Side-chain swaps in a minibinder against a bacterial single-stranded DNA-binding protein

The target was single-stranded DNA-binding protein from Pseudomonadota: MSQLFIGKGNLGSSPSLRTLKGGPNGEFDVASMRVRFSRYGRNEQGGIEEVGGFWREVEIYGAKARDAARLLRKGARVLVMGEELEYMARDEASGGQVMVFKIEAQDVALLLSRVKSIEFEAPRRSSTEQSDSPTGEVQEPYHAGQPA

The starting design was a minibinder of 68 residues: SMNFTNKEDVEELLKFLKEAGNDKHEKQLKKLFKEYEENPLDEEAPTRLRYFAKHAYKMMMKDLAKKQ

This is the structural model for those sequences.
């Protein structure tokens, strides 16, 4: 059984992008990253300190994988939403089986901590369509799934 | 929710795909699950299996919703 996961953490590595076979349309992209999900508490002086945490491998697929690999770097603080999985895998070093924990992310969202600047791509042409199109193309609809 | 890396969940999805007549997805899911089971050192096999299984499940659920 998989479980819903929502957590804030920091990337321990820049995402690694790779392409796999066997998808419904052939190949698909995967980005992998290790994320430290820390717990924080207040010390006796009222300050914030880390009181625990864990590491998880986080994977994300498709266009979001390509975006993550292009944009995220080691140390980025993110909100991860997805499913946490556990399954048995063979440990090559020991030859035995170990429990593996992995997160399949629906989204990996950049948190603004330590972000110096952000630059966005220009909006798609929905505003131009409003001025000329009598069919009333709505301004927020655009071609979803276009390359980032 | 289903964990498509265990046999029970994969077999349940296979039953649904067979009932839906989706031979293409049924065949591919069987292949990916066999690869997962037979290649325990292949770190990518679980990813291939789950990615395809989730797609097949999603498409089947969309088809059921349209028929209702």

The site lay across several target strands and the loop from K21 to P24. Target residues L20, F28 and Y61 formed a largely nonpolar patch bordered by R18 and E59, while E83 and E104 supplied an acidic pair. The binder presented mainly its third helix, with T47 and Y51 on the patch and R50 and K54 salt-bridged to the acidic pair.

All structures and outcomes were computed, and none was tested by experiment. Each design was made from the best one so far, called the baseline, and compared with it.

1. The Y51R variant's predicted affinity sank far below the baseline. Binder Y51, on the third helix, had rested against target G23, P24, F28 and Y61, and with arginine no reliable complex was obtained. A flexible, charged chain was probably a poor substitute for a ring among proline and aromatic neighbours.

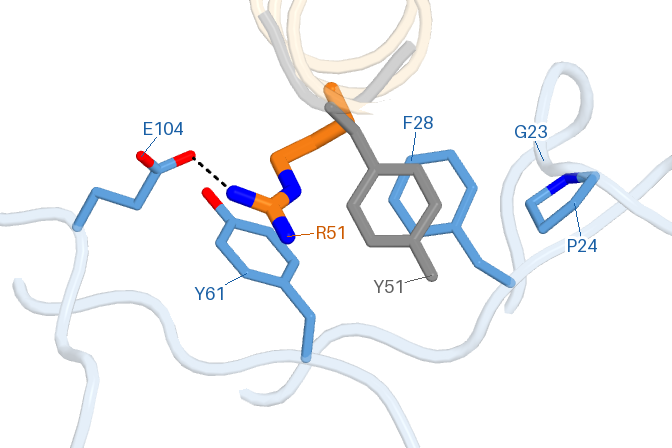
Y51R is shown with the old side chain in gray, the new one in orange, and target G23, P24, F28, Y61 and E104 in blue. Dashes in these pictures mark polar contacts in a single prediction; the discussion ignores those that don't recur across predictions.

2. With N6F, P46M, R48W and Y51S engineered in, the binder was predicted to be a far looser partner. Binder N6 had grazed target M1, while P46 and R48 had lain against target Y87 and L20, respectively. The variant could not be placed with confidence. Loss of the Y51 ring was a plausible cause, although the four swaps could not be separated.

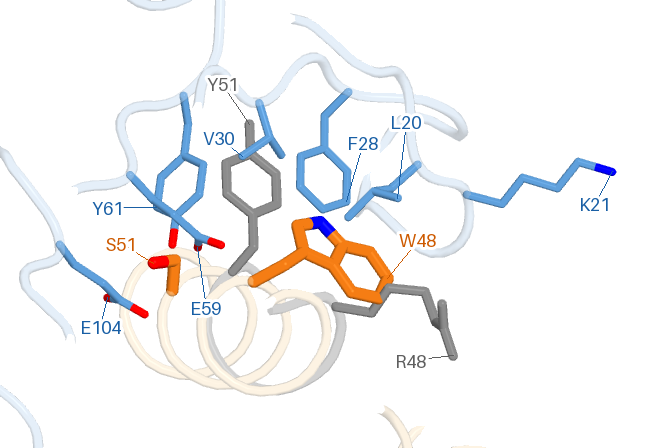
R48W and Y51S are shown with the variant laid onto the earlier design's pose, near target L20, F28 and Y61.

3. After L41K, the binder showed about the same computed affinity as the baseline, which was retained. In the loop before the third helix, leucine had leaned on target R90, whereas lysine lay against target E92 and formed a salt bridge with it. One contact seemed to have been traded for another of similar worth.

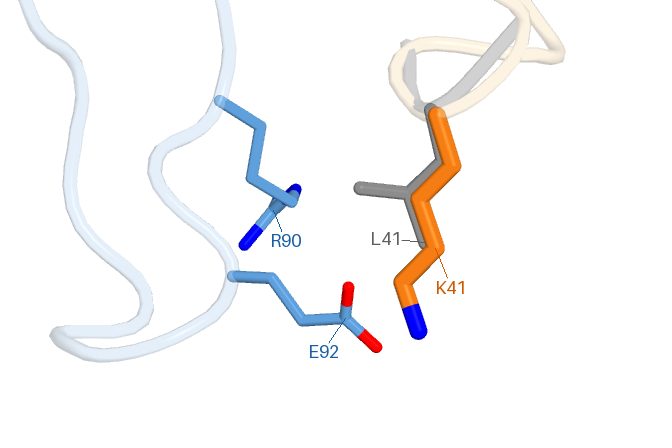
L41K is shown beside target R90 and E92.

4. K66A was predicted to leave binding essentially unchanged and was not kept. Neither lysine nor alanine made lasting contact with the target from this position near the binder's C terminus.

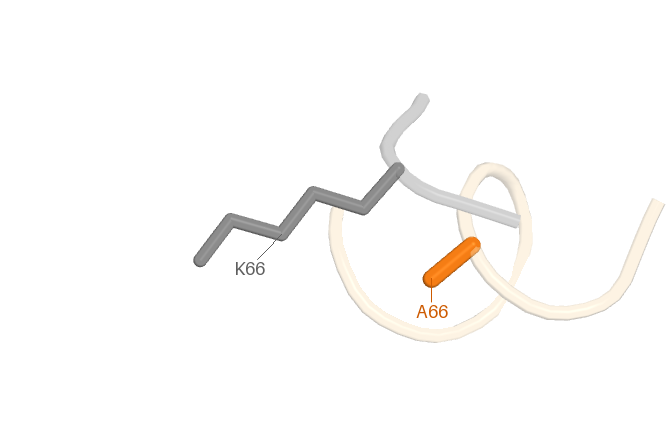
K66A is shown with no target residue near enough to be drawn.

5. In the modelled complex, the Y36M variant bound less favorably than the baseline. Binder Y36, on the second helix, had only brushed target Y87 and M88, yet methionine left the binding mode uncertain. Such marginal contacts did not explain the loss, though the ring may have supported the binder's own fold.

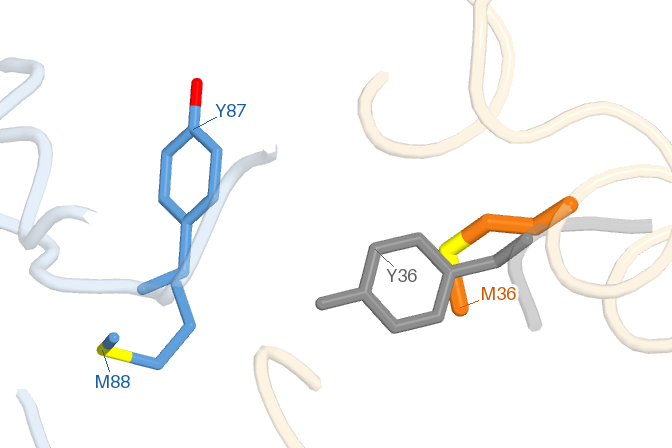
Y36M is shown near target Y87 and M88.

6. Once the binder acquired S1W, L41W, T47Y and Y51F, the complex was expected to be far less stable. Binder S1 had hydrogen-bonded to target S2, L41 had met target R90, and T47 and Y51 had covered the nonpolar patch, with T47 also hydrogen-bonded to target E59. No dependable arrangement emerged. Tyrosine may have been too large for the threonine's place, but no swap was isolated.

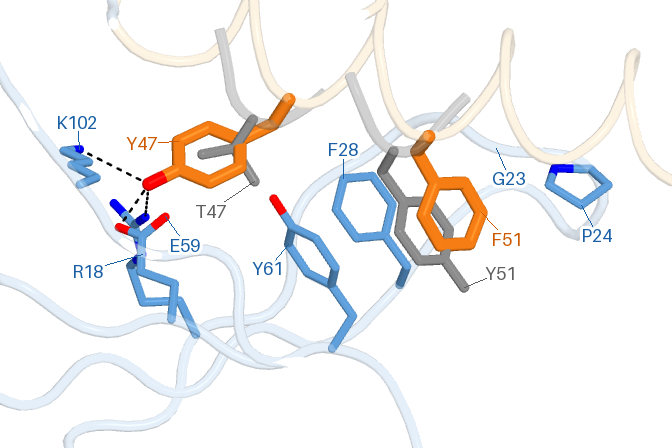
T47Y and Y51F are shown with target residues including P24, F28, E59 and Y61.

7. The predicted affinity of the variant carrying S1M, P40W, T47L and Y51L fell far below the baseline. Binder P40 had only skimmed target R90, but both residues lying on target F28 and Y61 were again replaced, along with the hydrogen-bonding S1. The resulting complex was too uncertain to interpret. Nonpolar character alone apparently did not guarantee a fit, although the loop swaps could also have contributed.

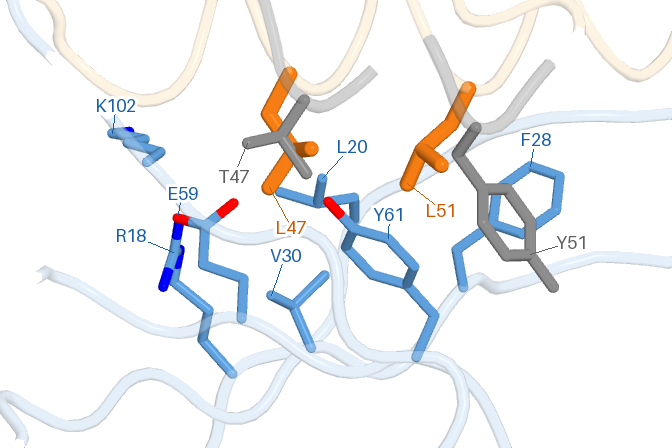
T47L and Y51L are shown with target residues including L20, F28, V30 and Y61.

8. With T5D and F52V introduced, the target was predicted to find the binder a much looser partner. Binder T5 had lightly touched target Y87, and binder F52 had rested on target P24. The variant had no well-defined placement. Aromatic rings pack well against proline, and valine may have been too short to reach it, but the new aspartate could not be excluded as a cause.

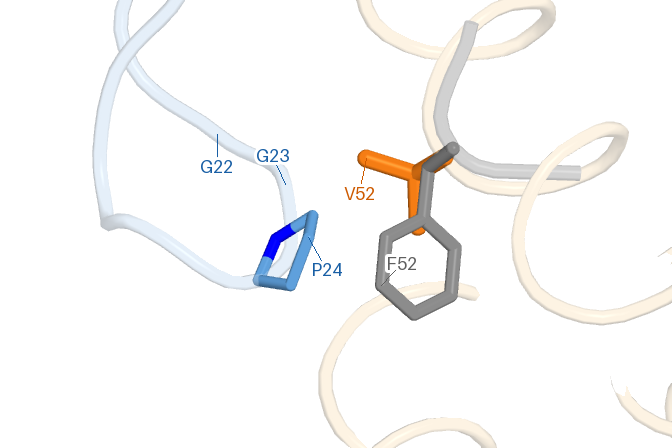
F52V is shown beside target G22, G23 and P24.

9. After L41K and Y51F, computed affinity was roughly at parity with the baseline, and neither swap was kept. Binder K41 again lay against target E92 in place of R90, and F51 preserved the tyrosine's contacts with target G23, P24, F28 and Y61. This suggested that the ring mattered more than its hydroxyl, and that Y51F alone was unlikely to explain design 6.

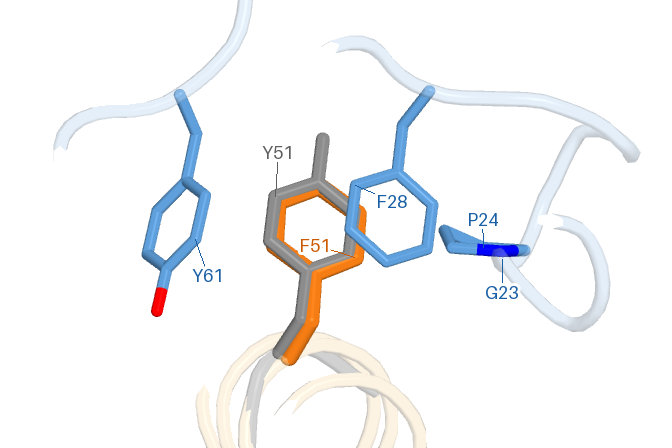
Y51F is shown with target G23, P24, F28 and Y61.

10. Together, L41F, T47I, R48M and H55I were predicted to weaken binding greatly. Binder L41 had contacted target R90, T47 the nonpolar patch, R48 target L20, and H55 target P24. No trustworthy structure showed what replaced these contacts, so the loss could not be assigned to any one swap.

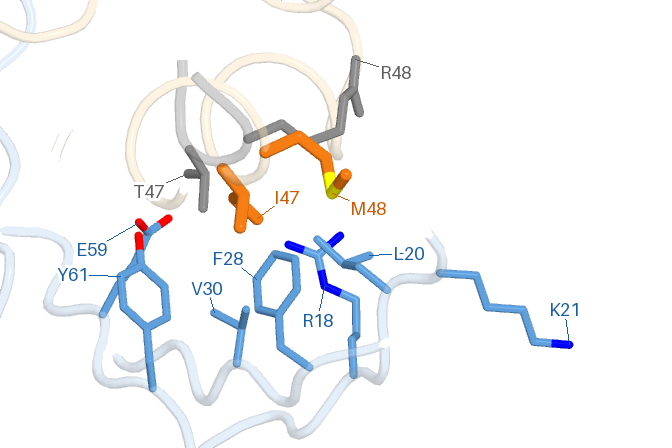
T47I and R48M are shown with target residues including L20, K21, F28 and Y61.

11. In the modelled complex, the E44L variant bound about as favorably as the baseline, which stayed in place. Binder E44, early in the third helix, had touched target R18 and L20 and formed a salt bridge with R18, but it also sat near the like charge of target E59. Leucine kept only the L20 contact. Relief from repulsion may have offset the lost salt bridge.

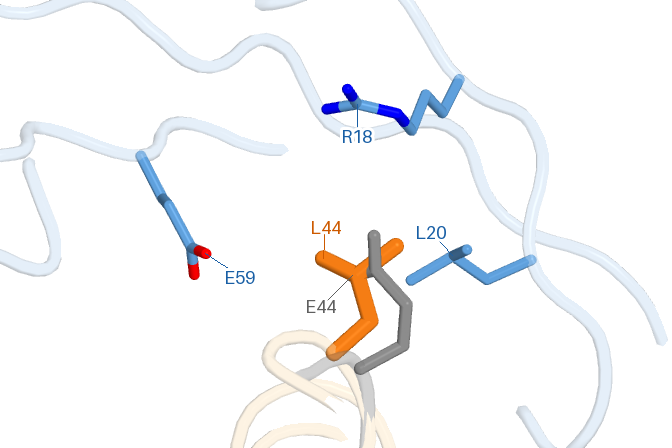
E44L is shown beside target R18, L20 and E59.

12. With P40V in the binder, the complex was expected to be less stable. Valine settled against target R90, which proline had scarcely reached, and binder R48 gained contact with target K21. The added contacts did not account for the decline. Proline's rigidity may have helped to shape this binder loop.

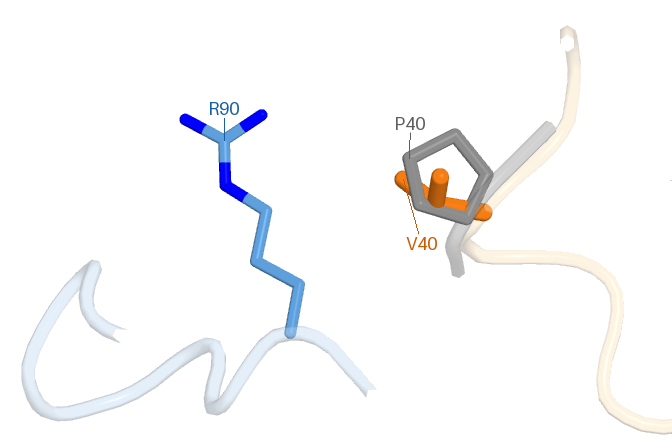
P40V is shown next to target R90.

13. The E44D variant's predicted affinity rose above the baseline, and the swap was carried forward. Aspartate retained the contacts with target R18 and L20, including the salt bridge to R18, but no longer lay close to target E59. The shorter acid appeared to keep the attraction while escaping the repulsion, whereas leucine had given up both.

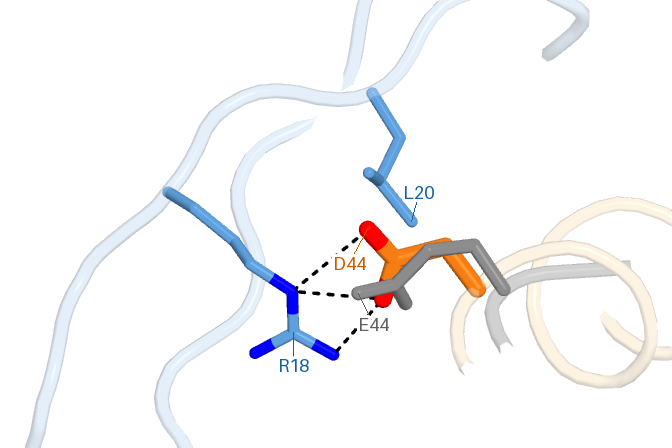
E44D is shown beside target R18 and L20.

14. With P46M and T47V engineered into the D44 baseline, the binder was predicted to be a far tighter partner, and both swaps were kept. Binder M46 lay on target Y87, as proline had. V47 held the contacts with target L20, F28 and Y61 but gave up the hydrogen bond to E59. Binder L41 gained packing against target M88 and A89 and a backbone-to-backbone hydrogen bond with R90, while losing contact with target E92, and binder N3 ceased to pack against target M1. Valine resembles threonine in shape but has a methyl in place of the hydroxyl, which probably suited the patch. Removing proline may also have let the preceding loop settle against the target strand. Neither swap was tested alone, so the credit belonged to the pair.

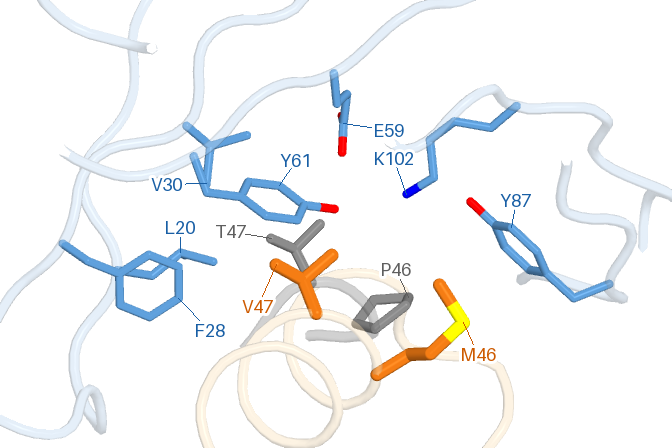
T47V and P46M are shown with target residues including L20, F28, E59, Y61 and Y87.

15. After V47I and M60R, the binder showed about the same computed affinity as the new baseline, and neither swap was adopted. Isoleucine met target L20, F28 and Y61 just as valine had, while binder position 60 made no persistent contact in either form. The patch thus seemed to accept a slightly larger beta-branched residue, making isoleucine alone a doubtful explanation for design 10.

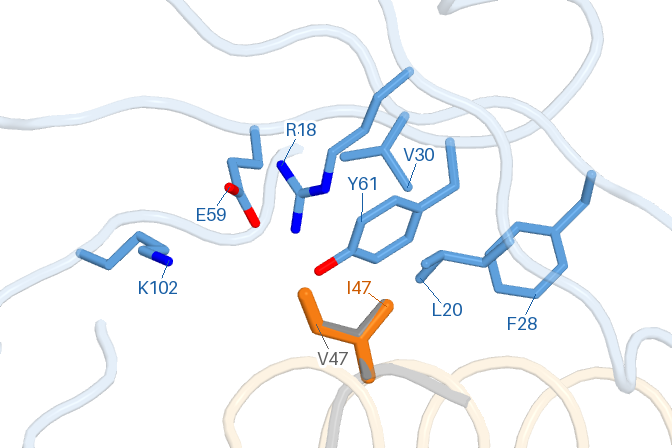
V47I is shown with target residues including L20, F28, V30 and Y61.

16. In combination, E38A, F52Y, M60K and L64K were predicted to strengthen binding, and all were kept. Binder Y52 extended the phenylalanine's contact with target P24 to G22 and G23, although binder R48 lost contact with target K21 and binder Y51 with target G23. Binder positions 38, 60 and 64 had no sustained target contact before or after. Broader coverage of the target loop was the most visible explanation, but changes in the binder's surface charge or helix stability may also have helped.

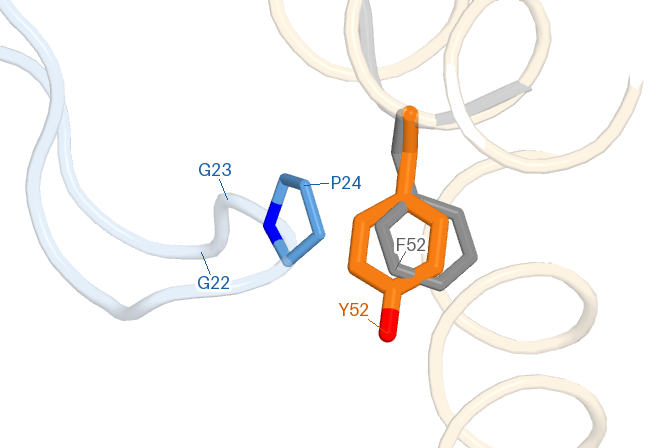
F52Y is shown beside target G22, G23 and P24.

Design 16 was the best overall and was predicted to bind far better than the start, with a confidently modelled interface. It carried E38A, E44D, P46M, T47V, F52Y, M60K and L64K: SMNFTNKEDVEELLKFLKEAGNDKHEKQLKKLFKEYEANPLDEDAMVRLRYYAKHAYKMKMKDKAKKQ

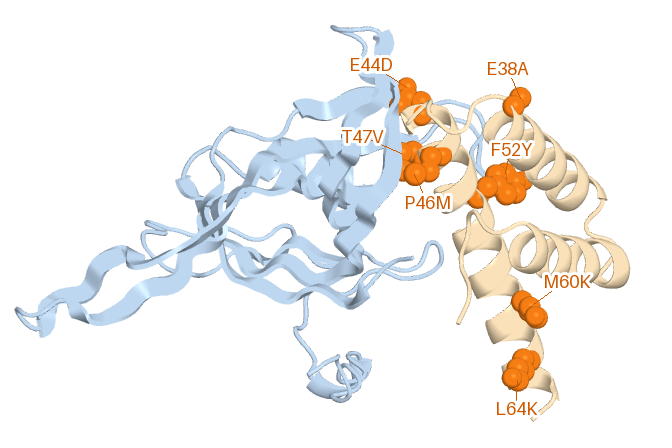
The whole final complex is shown with the target in pale blue, the binder in pale orange and the side chains that differ from the start as orange spheres.

Taken together, the predictions favored a binder whose third helix offered a nonpolar centre flanked by matched charges. On the target's L20, F28 and Y61 patch, they favored valine or isoleucine at binder position 47 and an aromatic ring, tyrosine or phenylalanine, at 51. Binder Y52 and H55 covered the target loop around P24, R48 lay along target L20 and F28, and M46, introduced together with V47, rested on target Y87.

At the margins, the predictions favored a short acid at binder position 44, able to reach target R18 while staying clear of E59. In the final model, binder R50 and K54 paired with target E83 and E104, binder E43 engaged target Y87 and K102, and binder Q28 hydrogen-bonded to the backbone of target G22, although none of these positions was varied. Binder L41 lay along the target strand from M88 to R90. The predictions argued against arginine at binder position 51 and against Y36M and P40V, even though the latter two residues had made little contact. Less certainly, since these appeared only alongside other swaps, they disfavored serine or leucine at 51, tyrosine or leucine at 47, and valine at 52.